Mutations in a nanobody designed against a Methylobacterium tail assembly chaperone

Target, the Methylobacterium tail assembly chaperone (possibly one domain of it): MKLSAIRRNTTAVEQGRWIENIPGMGDLRLRVRGSGNKDWNRLQSELIAKVPRENRLRGLSEDDAFAIDTECLLASILLEWDNLSGDGVIGELDQPVPYSAEIARRLLAEPEYVVFRNAVTWAAGVVSSDAEADAKADAKN

Starting nanobody and first reference, numbered sequentially along the chain: QVQLQESGGGLVQPGGSLRLSCAASGTNLSYFLPGWYRQAPGKERELVASITGDGGKMYAESVEGRFTISRDNVKNTLYLQMNSLKPEDTAMYYCRDWNRGSWGQGTQVTVSS

Predicted structure:
Amino acid sequence: MKLSAIRRNTTAVEQGRWIENIPGMGDLRLRVRGSGNKDWNRLQSELIAKVPRENRLRGLSEDDAFAIDTECLLASILLEWDNLSGDGVIGELDQPVPYSAEIARRLLAEPEYVVFRNAVTWAAGVVSSDAEADAKADAKN
Amino acid sequence: QVQLQESGGGLVQPGGSLRLSCAASGTNLSYFLPGWYRQAPGKERELVASITGDGGKMYAESVEGRFTISRDNVKNTLYLQMNSLKPEDTAMYYCRDWNRGSWGQGTQVTVSS
Repeated sequence: MKLSAIRRNTTAVEQGRWIENIPGMGDLRLRVRGSGNKDWNRLQSELIAKVPRENRLRGLSEDDAFAIDTECLLASILLEWDNLSGDGVIGELDQPVPYSAEIARRLLAEPEYVVFRNAVTWAAGVVSSDAEADAKADAKN
Repeated sequence: QVQLQESGGGLVQPGGSLRLSCAASGTNLSYFLPGWYRQAPGKERELVASITGDGGKMYAESVEGRFTISRDNVKNTLYLQMNSLKPEDTAMYYCRDWNRGSWGQGTQVTVSS
């Protein structure tokens, strides 16, 4: 393992990159940081520590897991999106929905948008699993 | 520190089924975002299935409809049910907490007649 490959792989995880061809999401593109980045790890640990110990020894409840993951995704994973249309649900018909933290929180937290939330999580997993392969792809750019 | 041990691989004929297991120790599965990855000879490792803490699931297009990820928080075990197996599914399969640890030894799945 060369140090330069490790250094570039860490940069992609920590600064994020665009992910496309997300299963079931058409032409949606997400710019996300990698799973397990240092801000995610710090925030997740802080939030889990606030759950009473007896309630986390057998695993987090679904509500606690959802709430903790939502904050971590918003704060440390999701940076931008492209090719998202509100289609009259958010904003006007046939208009793109620009990224904003307010809309991101809504899409990540509301149950009717769980498919978007899953796409964000998938994309972060791709960034982290591709770190070694990205060194070659980034060299072409 | 999370320790993950894969099992359940083997040799199977095309169209067959296997169930992979991933036993976790050192933490509960609900604290991390586990997934199944695979690496075929000469290919890069790919994410094939993921499950979130709240039970959301996603699959690579190549396995959608054939593979099912699940977990049992009581047994602290992640599963991958693989149906309608094809020779293209031949690979070493790994479970991983996507934010921790090195890749383990994995479990080999070989689909051939």

All structures and binding effects described here are computed predictions, not laboratory measurements.

1. M58I replaces a CDR2 methionine that packs against target P23, N118, A119 and W122. Predicted binding is sharply reduced, and the mutation is dropped. The mutant cannot be placed reliably on the target. Methionine's long, flexible chain probably fits between these residues in a way that shorter, β-branched isoleucine cannot.

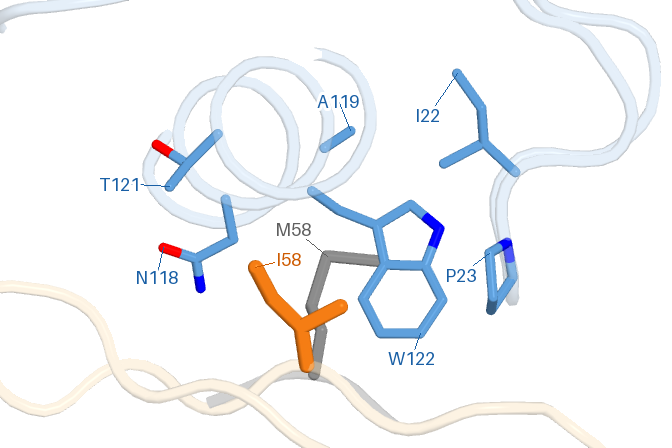
M58I superimposed on the reference pose, with the old side chain in gray, the new one in orange, and target residues including P23, N118 and W122 in blue. Throughout, dashed lines are the polar contacts of just the one model drawn; the text counts only contacts that most of the models share.

2. S30T alters a CDR1 serine that hydrogen-bonds to the backbone of target L60. Predicted binding is unchanged, so serine stays. Threonine makes the same bond, which suggests that its extra methyl group is simply tolerated.

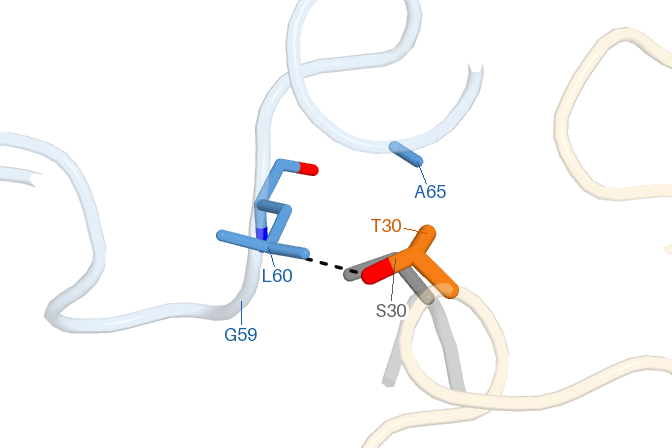
S30T with target G59, L60 and A65.

3. L29I changes a CDR1 leucine with no stable target contact. Predicted affinity is higher, and this mutant becomes the reference. I29 also lacks a steady contact, but CDR3 gains hydrogen bonds: the W98 backbone pairs with that of target G36, while N99 bonds to target W40 and, through its backbone, to target N41. The benefit appears indirect, perhaps from a shift in how the loops sit.

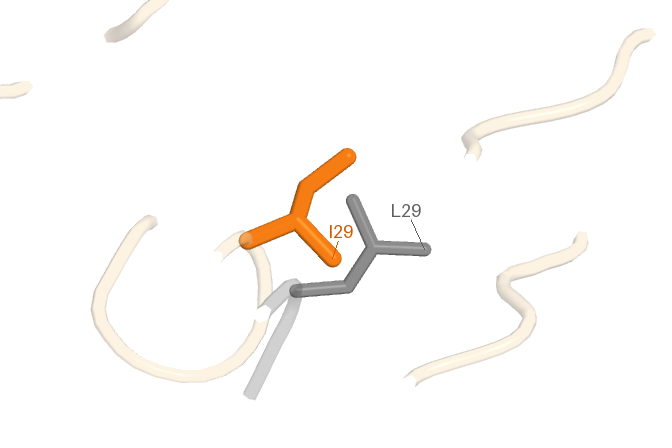
L29I, with no target residue near enough to show.

4. R100H replaces a CDR3 arginine that does not consistently touch the target. The mutation is expected to hurt and is set aside. Histidine makes no lasting contact either, and neighboring N99 loses its hydrogen bond to target W40. A disturbance of the loop is possible, though the contacts give no firm explanation.

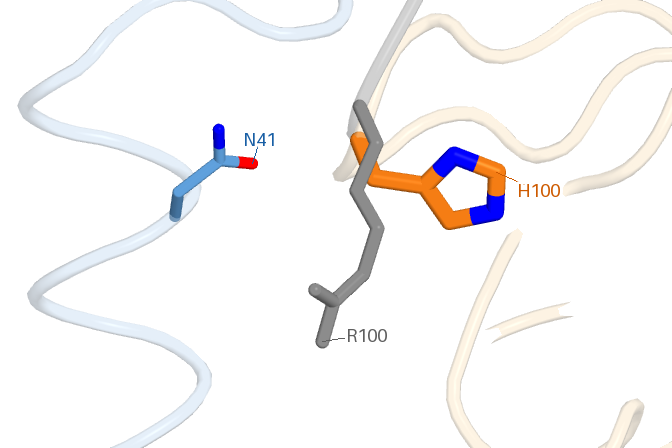
R100H near target N41.

5. M58I is applied to the reference carrying L29I, where M58 still lies against target P23, N118, A119 and W122. It is predicted to be very harmful and is discarded. Again no dependable pose emerges, so the gain from L29I apparently cannot offset the loss of methionine.

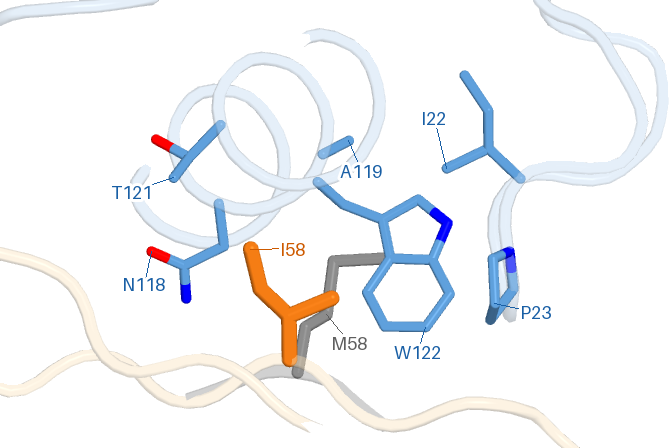
M58I overlaid on the reference pose, with target P23, N118, A119 and W122.

6. P34R+R100H changes a CDR1 proline and the CDR3 arginine, neither in steady contact with the target. Predicted binding is improved, and both mutations enter the reference. R34 forms a salt bridge with target D69, while H100 remains unengaged. Binder Y31, F32 and T52 gain packing on target A65, Q44 and N118, respectively. Binder S30 loses its bond to target L60, and Y31 loses its bond to target Q44 and its packing on I48. Since R100H alone is unfavorable, the new charge pair is the likelier source of the gain, although P34R is not tested separately.

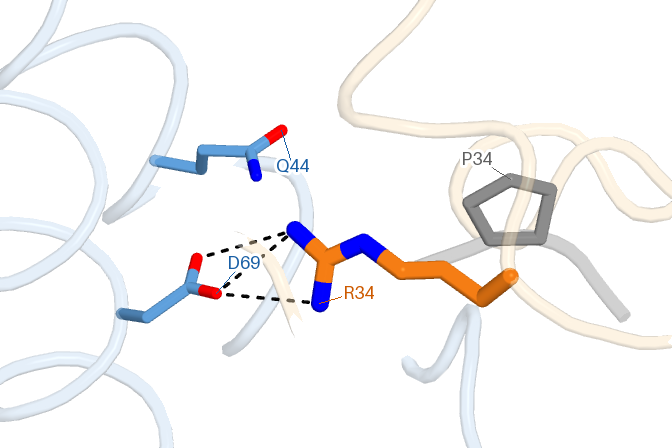
P34R with target Q44 and D69.

7. F32N replaces a CDR1 phenylalanine resting on target Q44 and I48. This is predicted to boost binding, and the mutant becomes the reference. N32 hydrogen-bonds to Q44, whose amide plausibly suits another amide better than an aromatic ring. Binder R34 and N99 gain packing on target W40 and N41, respectively, while hydrogen bonds from W98 to target S35 and from N99 to target W40 disappear. That last bond therefore seems dispensable.

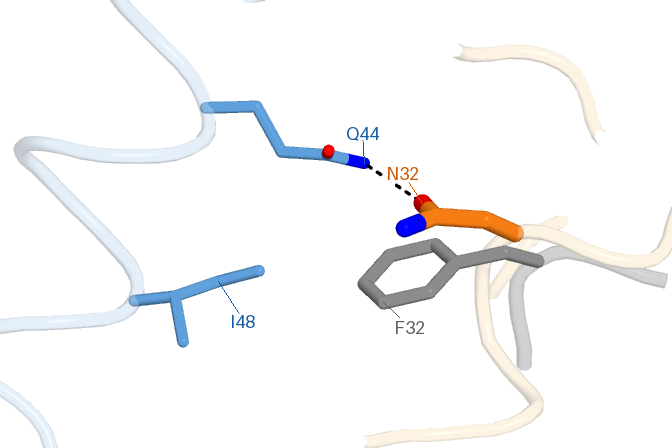
F32N with target Q44 and I48.

8. T52D alters a CDR2 threonine packed against target N118 and T121. Predicted affinity is far lower, and threonine is retained. No reliable complex is obtained. Aspartate probably pays for burying a charge in a closely packed spot, and target D69 nearby may repel it.

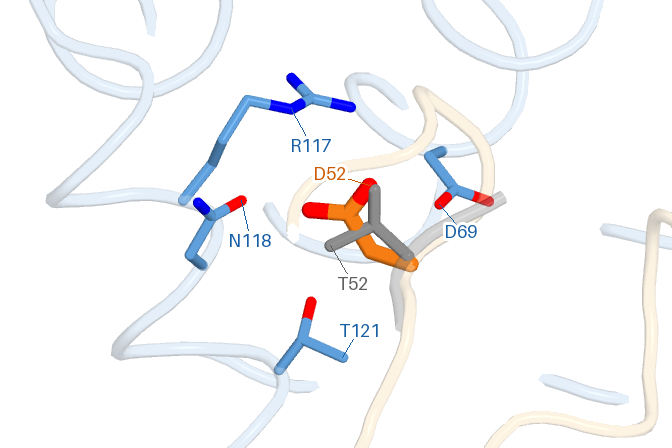
T52D superimposed on the reference pose, with target D69, R117, N118 and T121.

9. M58I is made in the current reference, whose M58 keeps its contacts with target P23, N118, A119 and W122. The mutation is expected to hurt severely and is rejected. The binding pose is again uncertain, suggesting that the need for methionine's shape persists despite the remodeled CDR1.

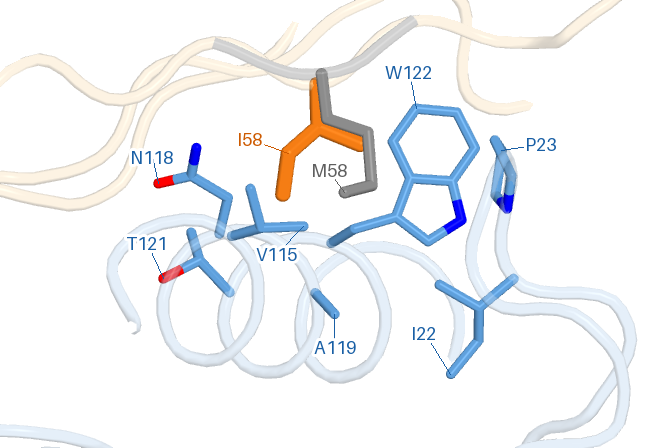
M58I overlaid on the reference pose, with target residues including P23, V115, N118 and W122.

10. N28L replaces a CDR1 asparagine that has no persistent target contact. It is predicted to be harmless but brings no clear gain, and is not kept. Leucine packs against target R56, a contact that may be too peripheral to matter.

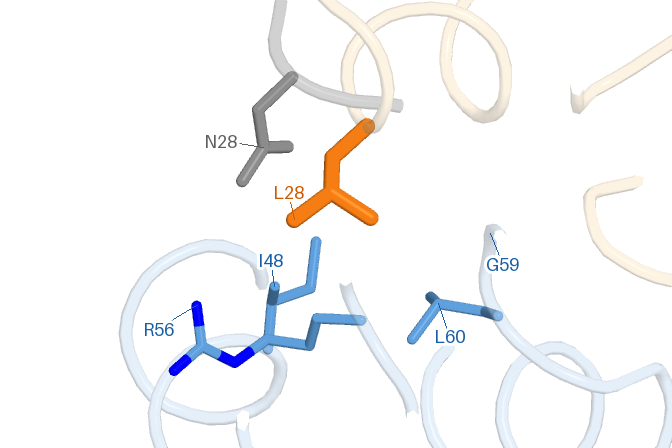
N28L with target I48, R56, G59 and L60.

11. D54A removes a CDR2 aspartate that packs on target F66, forms a salt bridge with target R117 and sits near the like-charged target D69. Predicted binding is essentially unchanged, and the reference stands. Alanine keeps only the F66 contact. The lost attraction and the relieved repulsion may roughly cancel.

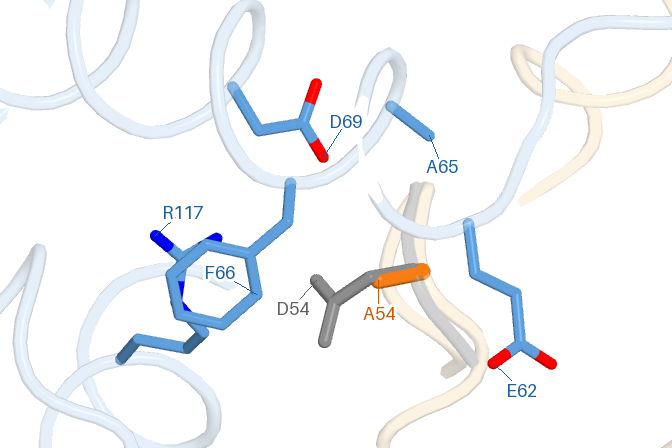
D54A with target residues including F66, D69 and R117.

12. T52D+M58I changes both the CDR2 threonine on target N118 and T121 and the methionine on target P23, N118, A119 and W122. The pair is predicted to diminish binding greatly and is dropped. No trustworthy pose results, as with each mutation alone, so neither appears to compensate for the other.

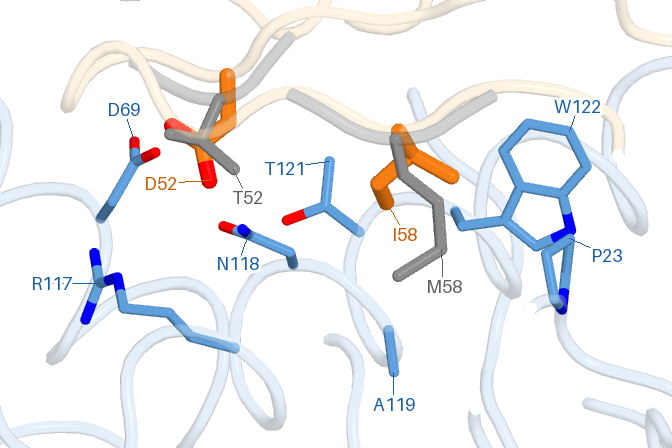
T52D+M58I superimposed on the reference pose, with target residues including N118, T121 and W122.

13. K57T replaces a CDR2 lysine that only grazes target N118. Predicted affinity stays about level, and lysine remains. Threonine makes the same marginal contact, implying that neither length nor charge matters much here.

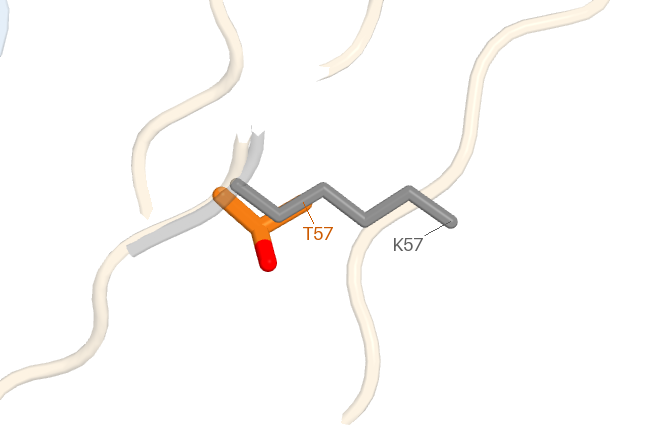
K57T, with no target residue within drawing distance.

14. G53A adds a methyl group to a CDR2 glycine whose backbone hydrogen-bonds to target D69. Predicted binding is much the same, so the mutation is not adopted. Alanine packs on D69 instead, binder D54 is no longer close to that like charge, and N99 loses its packing on target N41. These changes seem to balance out.

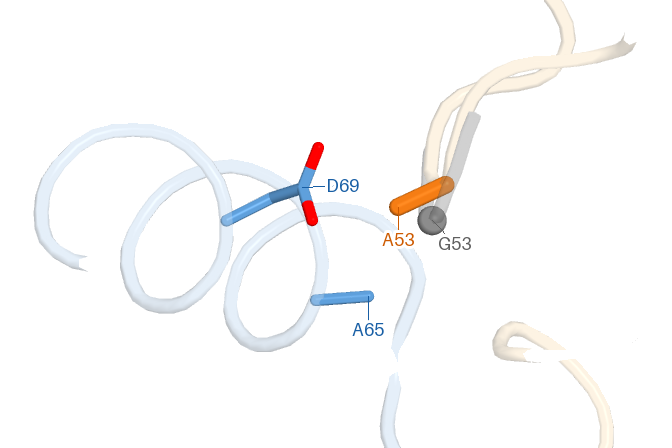
G53A with target A65 and D69.

15. R96M replaces a CDR3 arginine that hydrogen-bonds to the backbone of target S128. Predicted binding is strongly reduced, and arginine is kept. Methionine merely packs on S128, and binder N99 regains its bond to target W40 without rescuing the mutant. Arginine's hydrogen-bonding, positively charged tip is probably what matters.

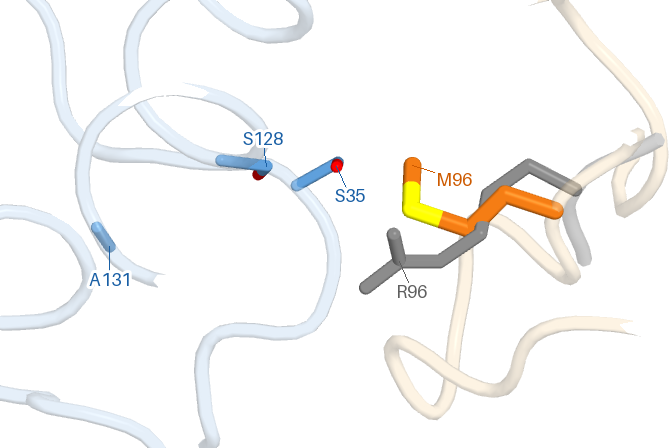
R96M with target S35, S128 and A131.

The best design overall is mutant 7, which carries L29I+F32N+P34R+R100H. Its interface is modeled with confidence, and its predicted binding is greatly improved over the start.

Final sequence: QVQLQESGGGLVQPGGSLRLSCAASGTNISYNLRGWYRQAPGKERELVASITGDGGKMYAESVEGRFTISRDNVKNTLYLQMNSLKPEDTAMYYCRDWNHGSWGQGTQVTVSS

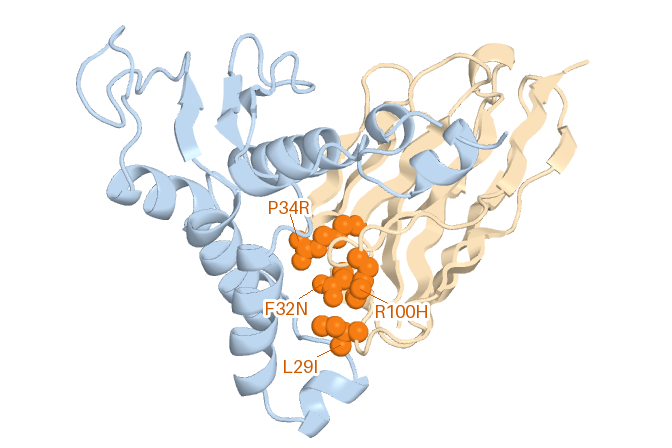
The final complex, with the target in pale blue, the nanobody in pale orange and the mutated side chains as orange spheres.

For this target, the predictions favor a binder that packs closely along the helix running from N118 to V126. That means flexible methionine at binder position 58 against target P23 and W122, and small, uncharged threonine at 52. Binder L47, A60 and W98 add nonpolar packing, although none is varied here. Around this patch the predictions favor matched polar groups: arginine at 96 for the target S128 backbone, asparagine at 32 for target Q44, and probably arginine at 34 for target D69. Isoleucine is preferred to leucine at 29, and in the final model it joins binder Y31 against target I48.

Binder positions 28, 30, 53, 54 and 57 tolerate the substitutions tried, without predicted gain. The mutations to avoid are isoleucine at 58, aspartate at 52 and methionine at 96, along with histidine at 100 unless arginine at 34 accompanies it.